Interviewer: The target is an acetyltransferase from Alphaproteobacteria: MTDVTLRLARPEDDEALSALIDKAYARFRQDIPDLPDVSAGLADDIAINTVFVAVSNGEIAGGAVAMISDDRATLANLAVDPNHGGKGIGGALIEKVEDHVRQKGHTHLYLATHKDMPQNVSLYEHLGWVVTGQKGPKVTMKKVL

The starting minibinder is: MKEIEFNVEEKKYYNKLALKVYERIKKGEKLGITEEERELLIQFIESSNFWLPNLERIYKKVLKKLQ

Predicted structure:
């Protein structure tokens, strides 16, 4: 993690991070033909939610969106640039969200993912998340902080 | 069980329409959709199992405007 910096996103990060999110999800288009616009609304998330970016060598290498209300905190999106894989960026972003949410007084963090992205479910389980349910393609998970 | 089945092509269409409506809501513009499109978009959003929470936020905002 020595060359990666985590910070809050800025309005000018929208284009680069949106493109990165699209790139990170692109490989799932074959298995999920109705894959939605996974980066939609990022500018609003930067303005009204909590968005962290990972910066490596001056370029955005990943990002995480957290939606935090009084009674629930959600890791709403997570993406790592495939060209920056293997550097622990995803884990660092998740840990940053966990710390931020814990500092806000939450004891749980929630997420949802897709059943046809089974590598994501396995990754989150390895990181201490547990499956809480499934409705159609939506798999819900939580982690005790 | 109140599922309304949309095929893949219909899902793609209504996903795009929802985002278009969202942008017009943000700009304070007329939505530019027919009454049939409005009714079907409501049904699409109400029957969807959103798996990305940030998109769920967008679609719920659109639904609130349509109702």
């Amino acid at each position: 993690m020595t060359d990666v910096t985590l910070r809050l996103a800025r309005p000018e990060d929208d284009e680069a991070l949106s493109a990165l999110i699209d790139k990170a999800y692109a490989r799932f288009r074959q298995d999920i033909p109705d894959l939605p616009d996974v980066s939609a609304g990022l500018a609003d998330d930067i303005a009204i939610n909590t968005v962290f970016v990972a910066v490596s060598n001056g370029e955005i290498a990943g990002g995480a969106v957290a939606m935090i209300s009084d009674d629930r905190a959600t890791l709403a999106n997570l993406a790592v640039d495939p060209n920056h894989g293997g550097k622990g960026i995803g884990g660092a972003l998740i840990e940053k969200v966990e710390d931020h949410v814990r500092q806000k007084g939450h004891t749980h963090l929630y997420l949802a993912t897709h059943k046809d992205m089974p590598q994501n479910v396995s990754l989150y389980e390895h990181l201490g998340w547990v499956v809480t349910g499934q409705k159609g393609p939506k798999v819900t998970m939580k982690k005790v902080l | 069980m109140k599922e309304i089945e949309f095929n893949v092509e219909e899902k793609k269409y209504y996903n795009k329409l929802a985002l278009k409506v969202y942008e017009r809501i943000k700009k304070g513009e007329k939505l530019g959709i027919t009454e049939e499109e409005r009714e079907l978009l409501i049904q699409f959003i109400e029957s969807s199992n959103f798996w990305l929470p940030n998109l769920e936020r967008i679609y719920k905002k659109v639904l609130k405007k349509l109702q």

Designer: All structures and binding effects here come from computation, not measurement.

Interviewer: Sort the binder mutations L19A plus F50E: stronger, weaker or no change?

Designer: Much weaker, by prediction, with no reliable placement on the target. In the parent, our best design so far, L19 rests against target D37 and A40, and F50 makes a backbone hydrogen bond to target K138. Alanine probably leaves a gap, but either mutation could be responsible.

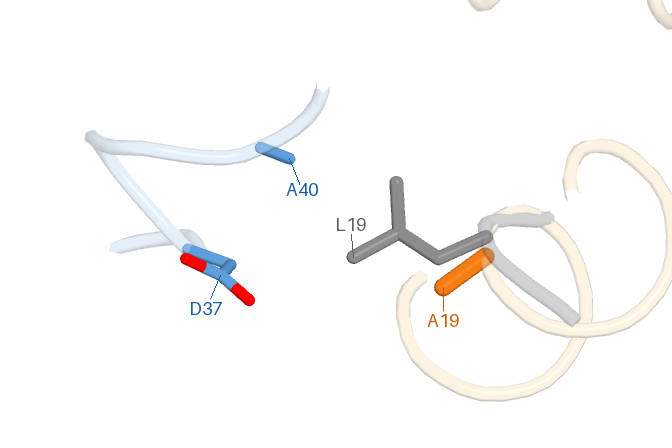
L19A overlaid on the parent's pose near D37 and A40, with the old side chain gray, the new one orange and target residues blue. Here and below, any dashes link polar atoms that lie close in one sampled model; only those that persist from model to model count as bonds in the text.

Interviewer: What's the binding outcome of W51Q?

Designer: A predicted reduction, and the pose becomes uncertain. This loop tryptophan nestles among target Y25, L35, P36, T113, H114, M117 and K138. Glutamine is smaller and polar, and presumably cannot fill that pocket.

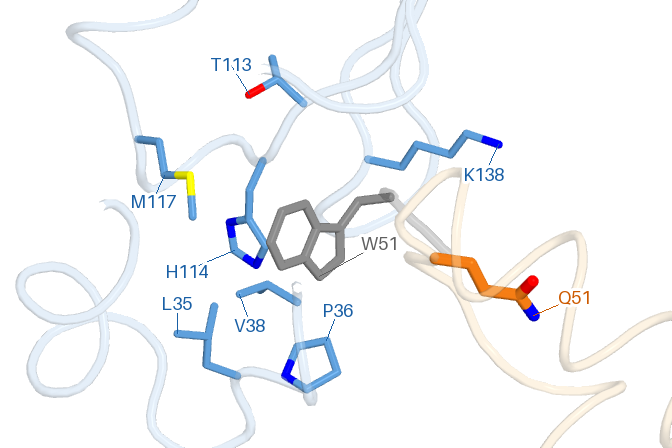
W51Q overlaid on the parent's pose near target L35, P36, H114 and M117.

Interviewer: Is the W51E variant a stronger binder?

Designer: No, it's predicted to be far weaker, without a dependable pose. Glutamate also gives up the ring, and burying its charge beside target L35 and M117 would probably cost extra.

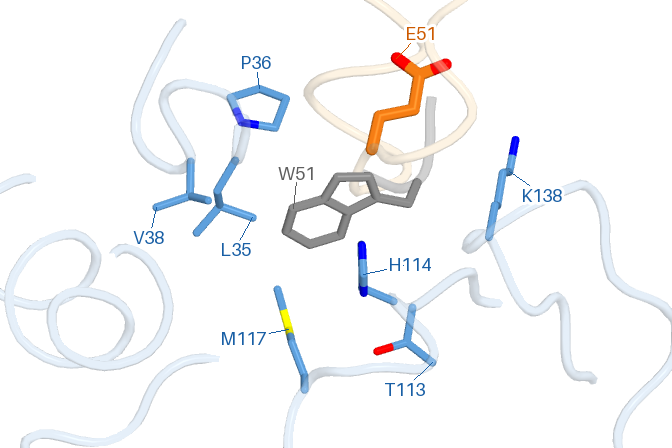
W51E near target L35, M117 and K138.

Interviewer: Gain, loss or no change from R57A?

Designer: No predicted change. Arginine forms a salt bridge with target D45 and a hydrogen bond to the G41 backbone, whereas alanine only grazes M67. Binder N54 picks up a hydrogen bond to D45, which may compensate. The parent stays.

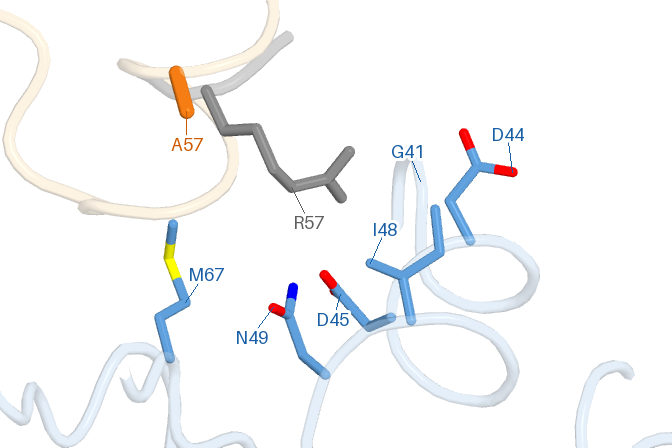
R57A near target G41, D45 and M67.

Interviewer: Does N54W strengthen, weaken or preserve binding, by your best estimate?

Designer: Weakens it, by this estimate, leaving no trustworthy pose. N54, in the binder's third helix, lightly brushes target V38, A40, D45, M67, A76 and N77. Tryptophan is probably too bulky for those surroundings.

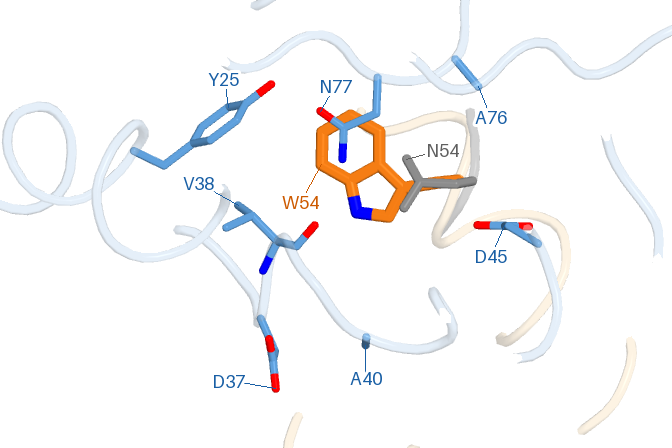
N54W near target V38, D45, A76 and N77.

Interviewer: True or false: relative to the parent, N15D with N54S would favor binding.

Designer: True, as predicted, and this becomes the parent. Position 15 still only skims target D34 and P36. S54 makes a backbone-to-backbone hydrogen bond with target A76, and binder L52 now reaches N77. The smaller serine may let the chains approach, though the mutations aren't tested separately.

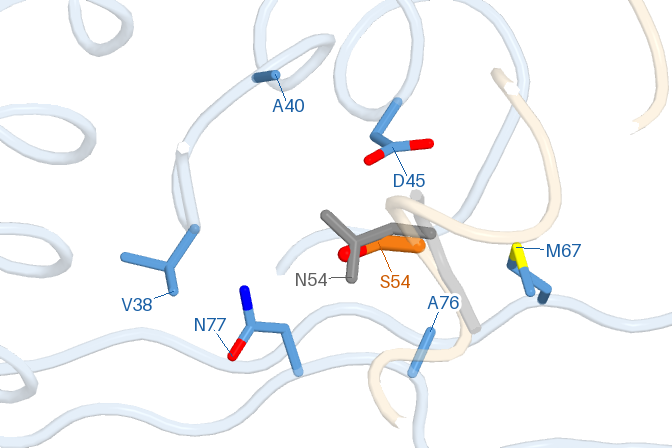
N54S near target A76 and N77.

Interviewer: Where does K11R with L52D fall: stronger, weaker or unchanged?

Designer: Much weaker in the prediction, with no settled pose. Arginine could in principle keep K11's salt bridge to target D34. I suspect L52D more, since it puts a charge where leucine meets target V38 and N77.

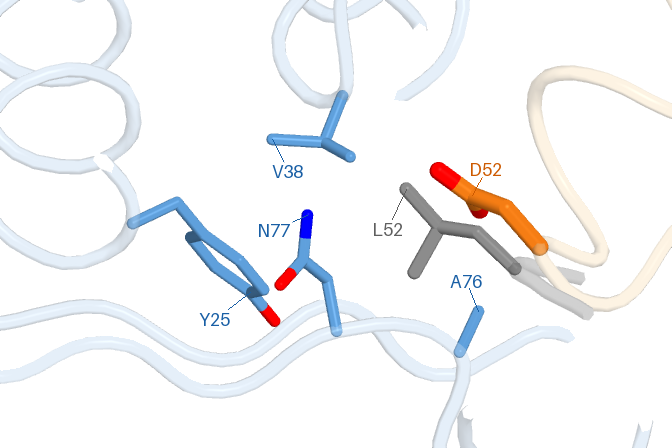
L52D near target V38 and N77.

Interviewer: What comes of N49Y plus W51F?

Designer: No meaningful predicted shift, so neither is kept. Tyrosine touches target K135 and P137, as asparagine does. Phenylalanine loses target Y25 but retains tryptophan's other partners, suggesting that a smaller aromatic ring can serve.

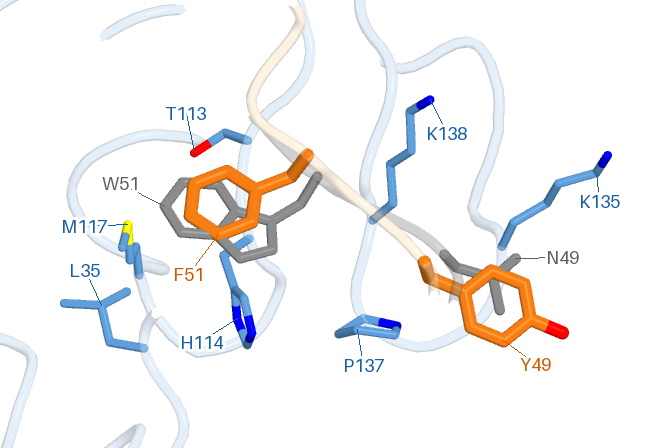
W51F and N49Y near target L35, M117, K135 and P137.

Interviewer: Is the variant with K26E, L52R and P53A a stronger binder?

Designer: No, it's modelled as far weaker, and its placement is unreliable. K26E turns a salt bridge with target D44 into likely repulsion, L52R brings charge beside V38, and P53A shrinks the ring lying against T74, A76 and A112. Any could contribute.

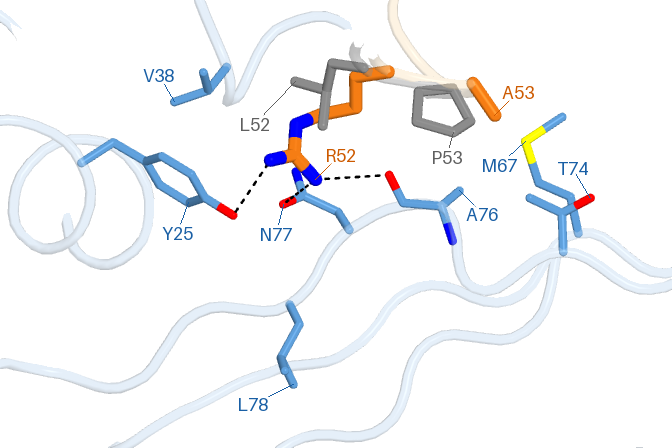
L52R and P53A near target V38, T74 and A76.

Interviewer: Gain, loss or no change from E56L?

Designer: A predicted loss. Glutamate pairs with target K138, while leucine finds no lasting partner. Losing that attraction may matter, but other contacts shift too, including binder P53 leaving target T74.

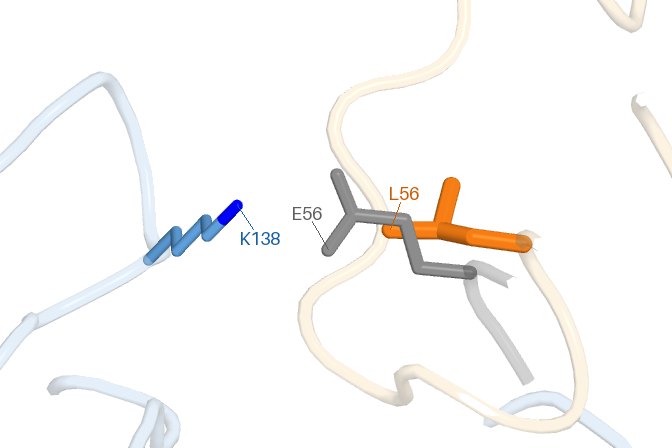
E56L near target K138.

Interviewer: What's your estimate for N49D: does it strengthen, weaken or preserve binding?

Designer: Preserves it, by this estimate, and the parent stays. Aspartate keeps target P137 but loses K135. Binder E56's salt bridge also disappears, so that bridge alone may not explain E56L.

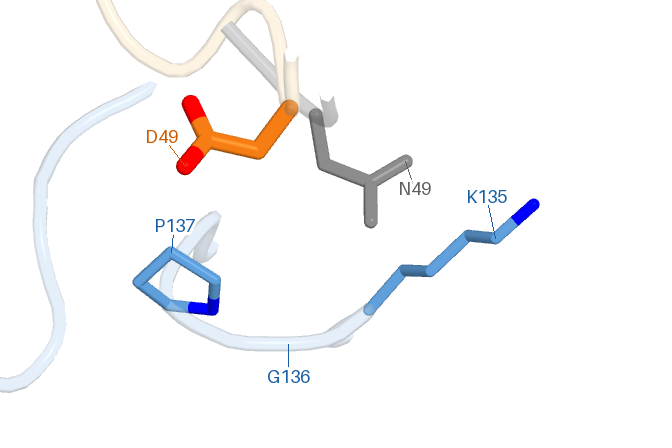
N49D near target K135 and P137.

Interviewer: True or false: Y22R with E56Q would favor binding.

Designer: False; it's predicted to disfavor binding strongly. Arginine trades tyrosine's hydrogen bond and packing against target D44 for a salt bridge. Glutamine loses K138, and binder W51 slips from target P36. A new charge pair evidently doesn't guarantee a better prediction.

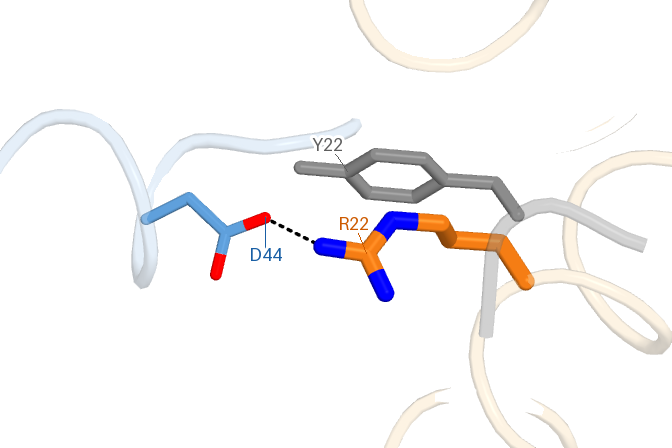
Y22R near target D44.

Interviewer: Sort L52P: stronger, weaker or no change?

Designer: Weaker, by prediction. Proline still touches target V38 but no longer N77, and neighboring W51 exchanges target K138 for A112. The short, rigid ring may distort the binder's loop.

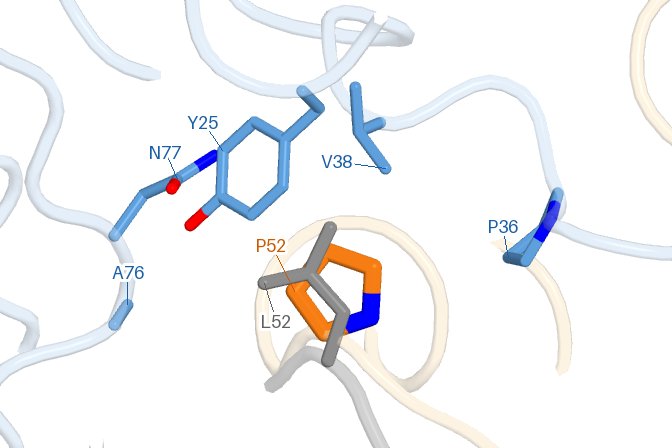
L52P near target V38 and N77.

Interviewer: What's the binding outcome of D15M plus S54N?

Designer: A large predicted reduction, with a shifted pose. Methionine settles against target P36. The restored asparagine loses the backbone bond to A76 and meets I21, Y25 and V38 instead, while binder V8 and K11 let go of target P33 and D34. The starting design holds those contacts with N54, so asparagine alone is an unlikely explanation.

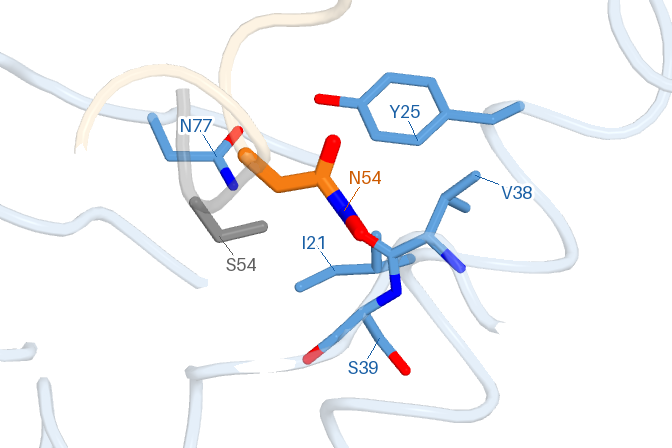
S54N near target I21, Y25 and V38, with the parent overlaid on the variant's pose.

Interviewer: Does K12E with E56N make a stronger binder?

Designer: No, a far weaker one is predicted. K12 only grazes target P33, and glutamate there has no stable contact. N56 loses the K138 salt bridge, and binder L52 leaves target N77. These modest changes don't fully explain so large a drop.

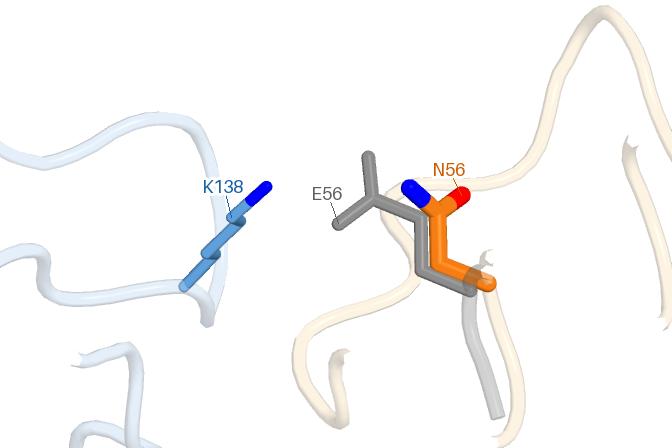
E56N near target K138.

Interviewer: Gain, loss or no change from V8H, L52E and I58R together?

Designer: A large computed loss, with no credible pose. The original hydrophobic side chains touch target P33, V38 and A40, respectively. Polar or charged replacements probably suit those surfaces poorly, though their effects can't be separated.

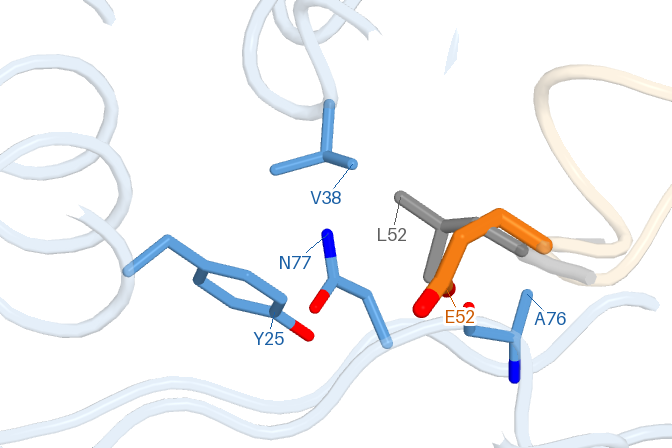
L52E near target V38 and N77.

Interviewer: Would you estimate that K11E with L52E strengthens, weakens or preserves binding?

Designer: Weakens it greatly, by this estimate, and the pose is again uncertain. E11 would face target D34 with like charge, and E52 would replace leucine against V38. Every variant with a charge at 52 fares badly, although each carries other mutations.

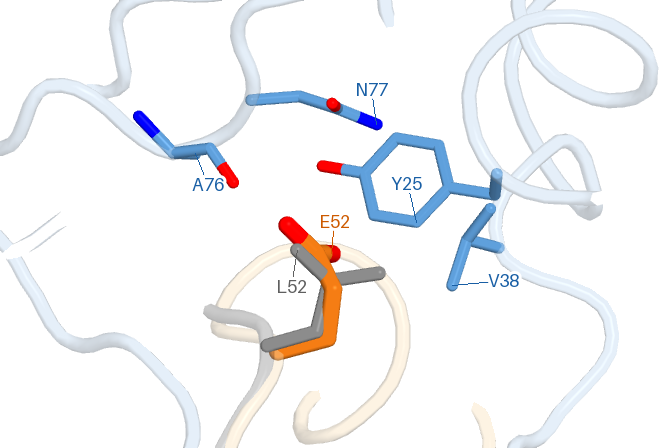
L52E near target Y25, V38 and N77.

Interviewer: True or false: L40K, F50D and I58V together would favor binding.

Designer: True, according to the prediction, and all three carry forward. Binder position 40 has no persistent target contact either way, position 50 stays marginally in touch with K138, and valine keeps isoleucine's contact with target A40. Binder D15 gains contact with target P36 and a hydrogen bond to the D37 backbone, and S54 bonds to N77. Replacing exposed hydrophobic residues may help, but no single mutation can take the credit.

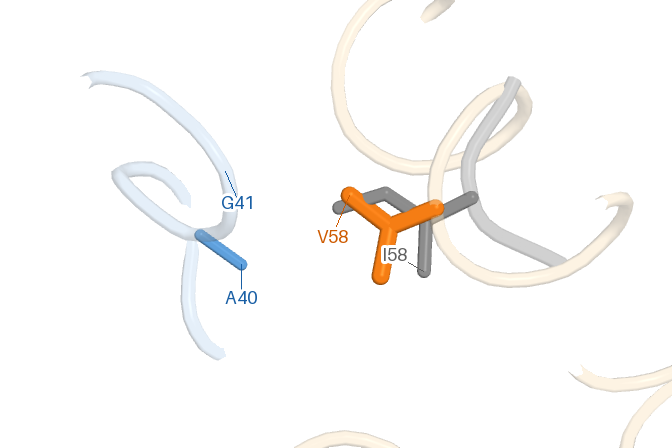
I58V near target A40 and G41.

Interviewer: Sort N49D on this parent: stronger, weaker or no change?

Designer: Stronger, by prediction, and it's kept. Both residues lie against target P137, so the contacts don't explain the gain. The same mutation is neutral on the earlier parent, suggesting that its effect depends on context.

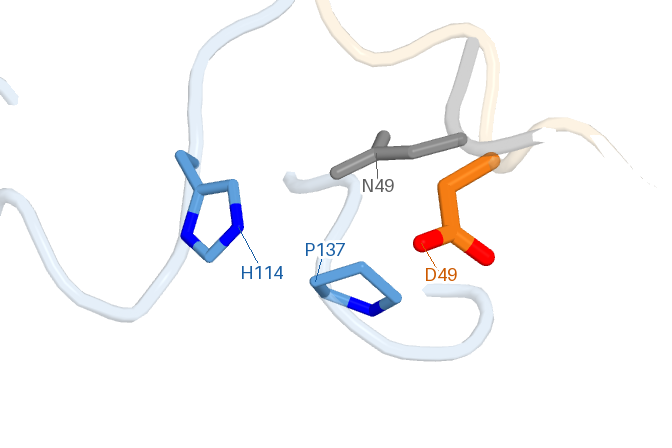
N49D near target H114 and P137.

Interviewer: Which design is best overall?

Designer: That one, with N15D, L40K, N49D, F50D, N54S and I58V. Its predicted binding is far better than the starting design's, and its modelled interface is confident.

Its sequence is: MKEIEFNVEEKKYYDKLALKVYERIKKGEKLGITEEEREKLIQFIESSDDWLPSLERVYKKVLKKLQ

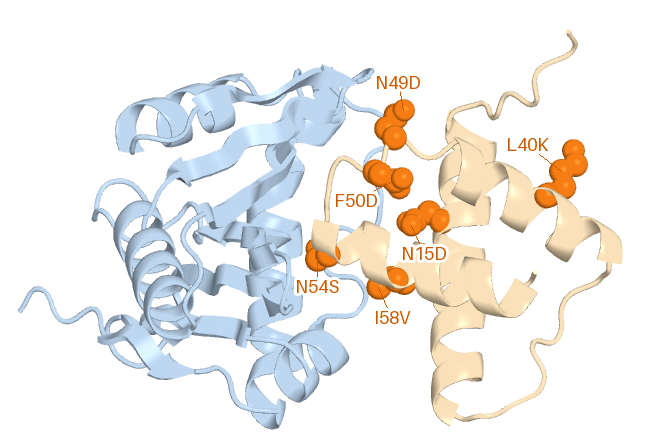
The final complex, with the target pale blue, the binder pale orange and side chains that differ from the start as orange spheres.

Interviewer: What does this target want from a binder?

Designer: The predictions favor an aromatic ring at binder position 51, in the pocket around target L35, P36, H114 and M117. Beside it they favor leucine at 52 against V38, and a small residue at 54, where serine bonds with A76 and N77. The best design also keeps hydrophobic contacts through V8, L19, P53, L55 and V58, and pairs K11 with target D34 and Y22 and K26 with D44, though none of these is tested alone.

Glutamate at 56 looks worth keeping, even though its salt bridge is absent from the final model, while R57 appears replaceable. Aspartates at 15, 49 and 50 suit the final combination. The predictions argue against glutamine or glutamate at 51, proline at 52 and bulk at 54, and, less directly, against charge at 52 or acids facing target D34 and D44.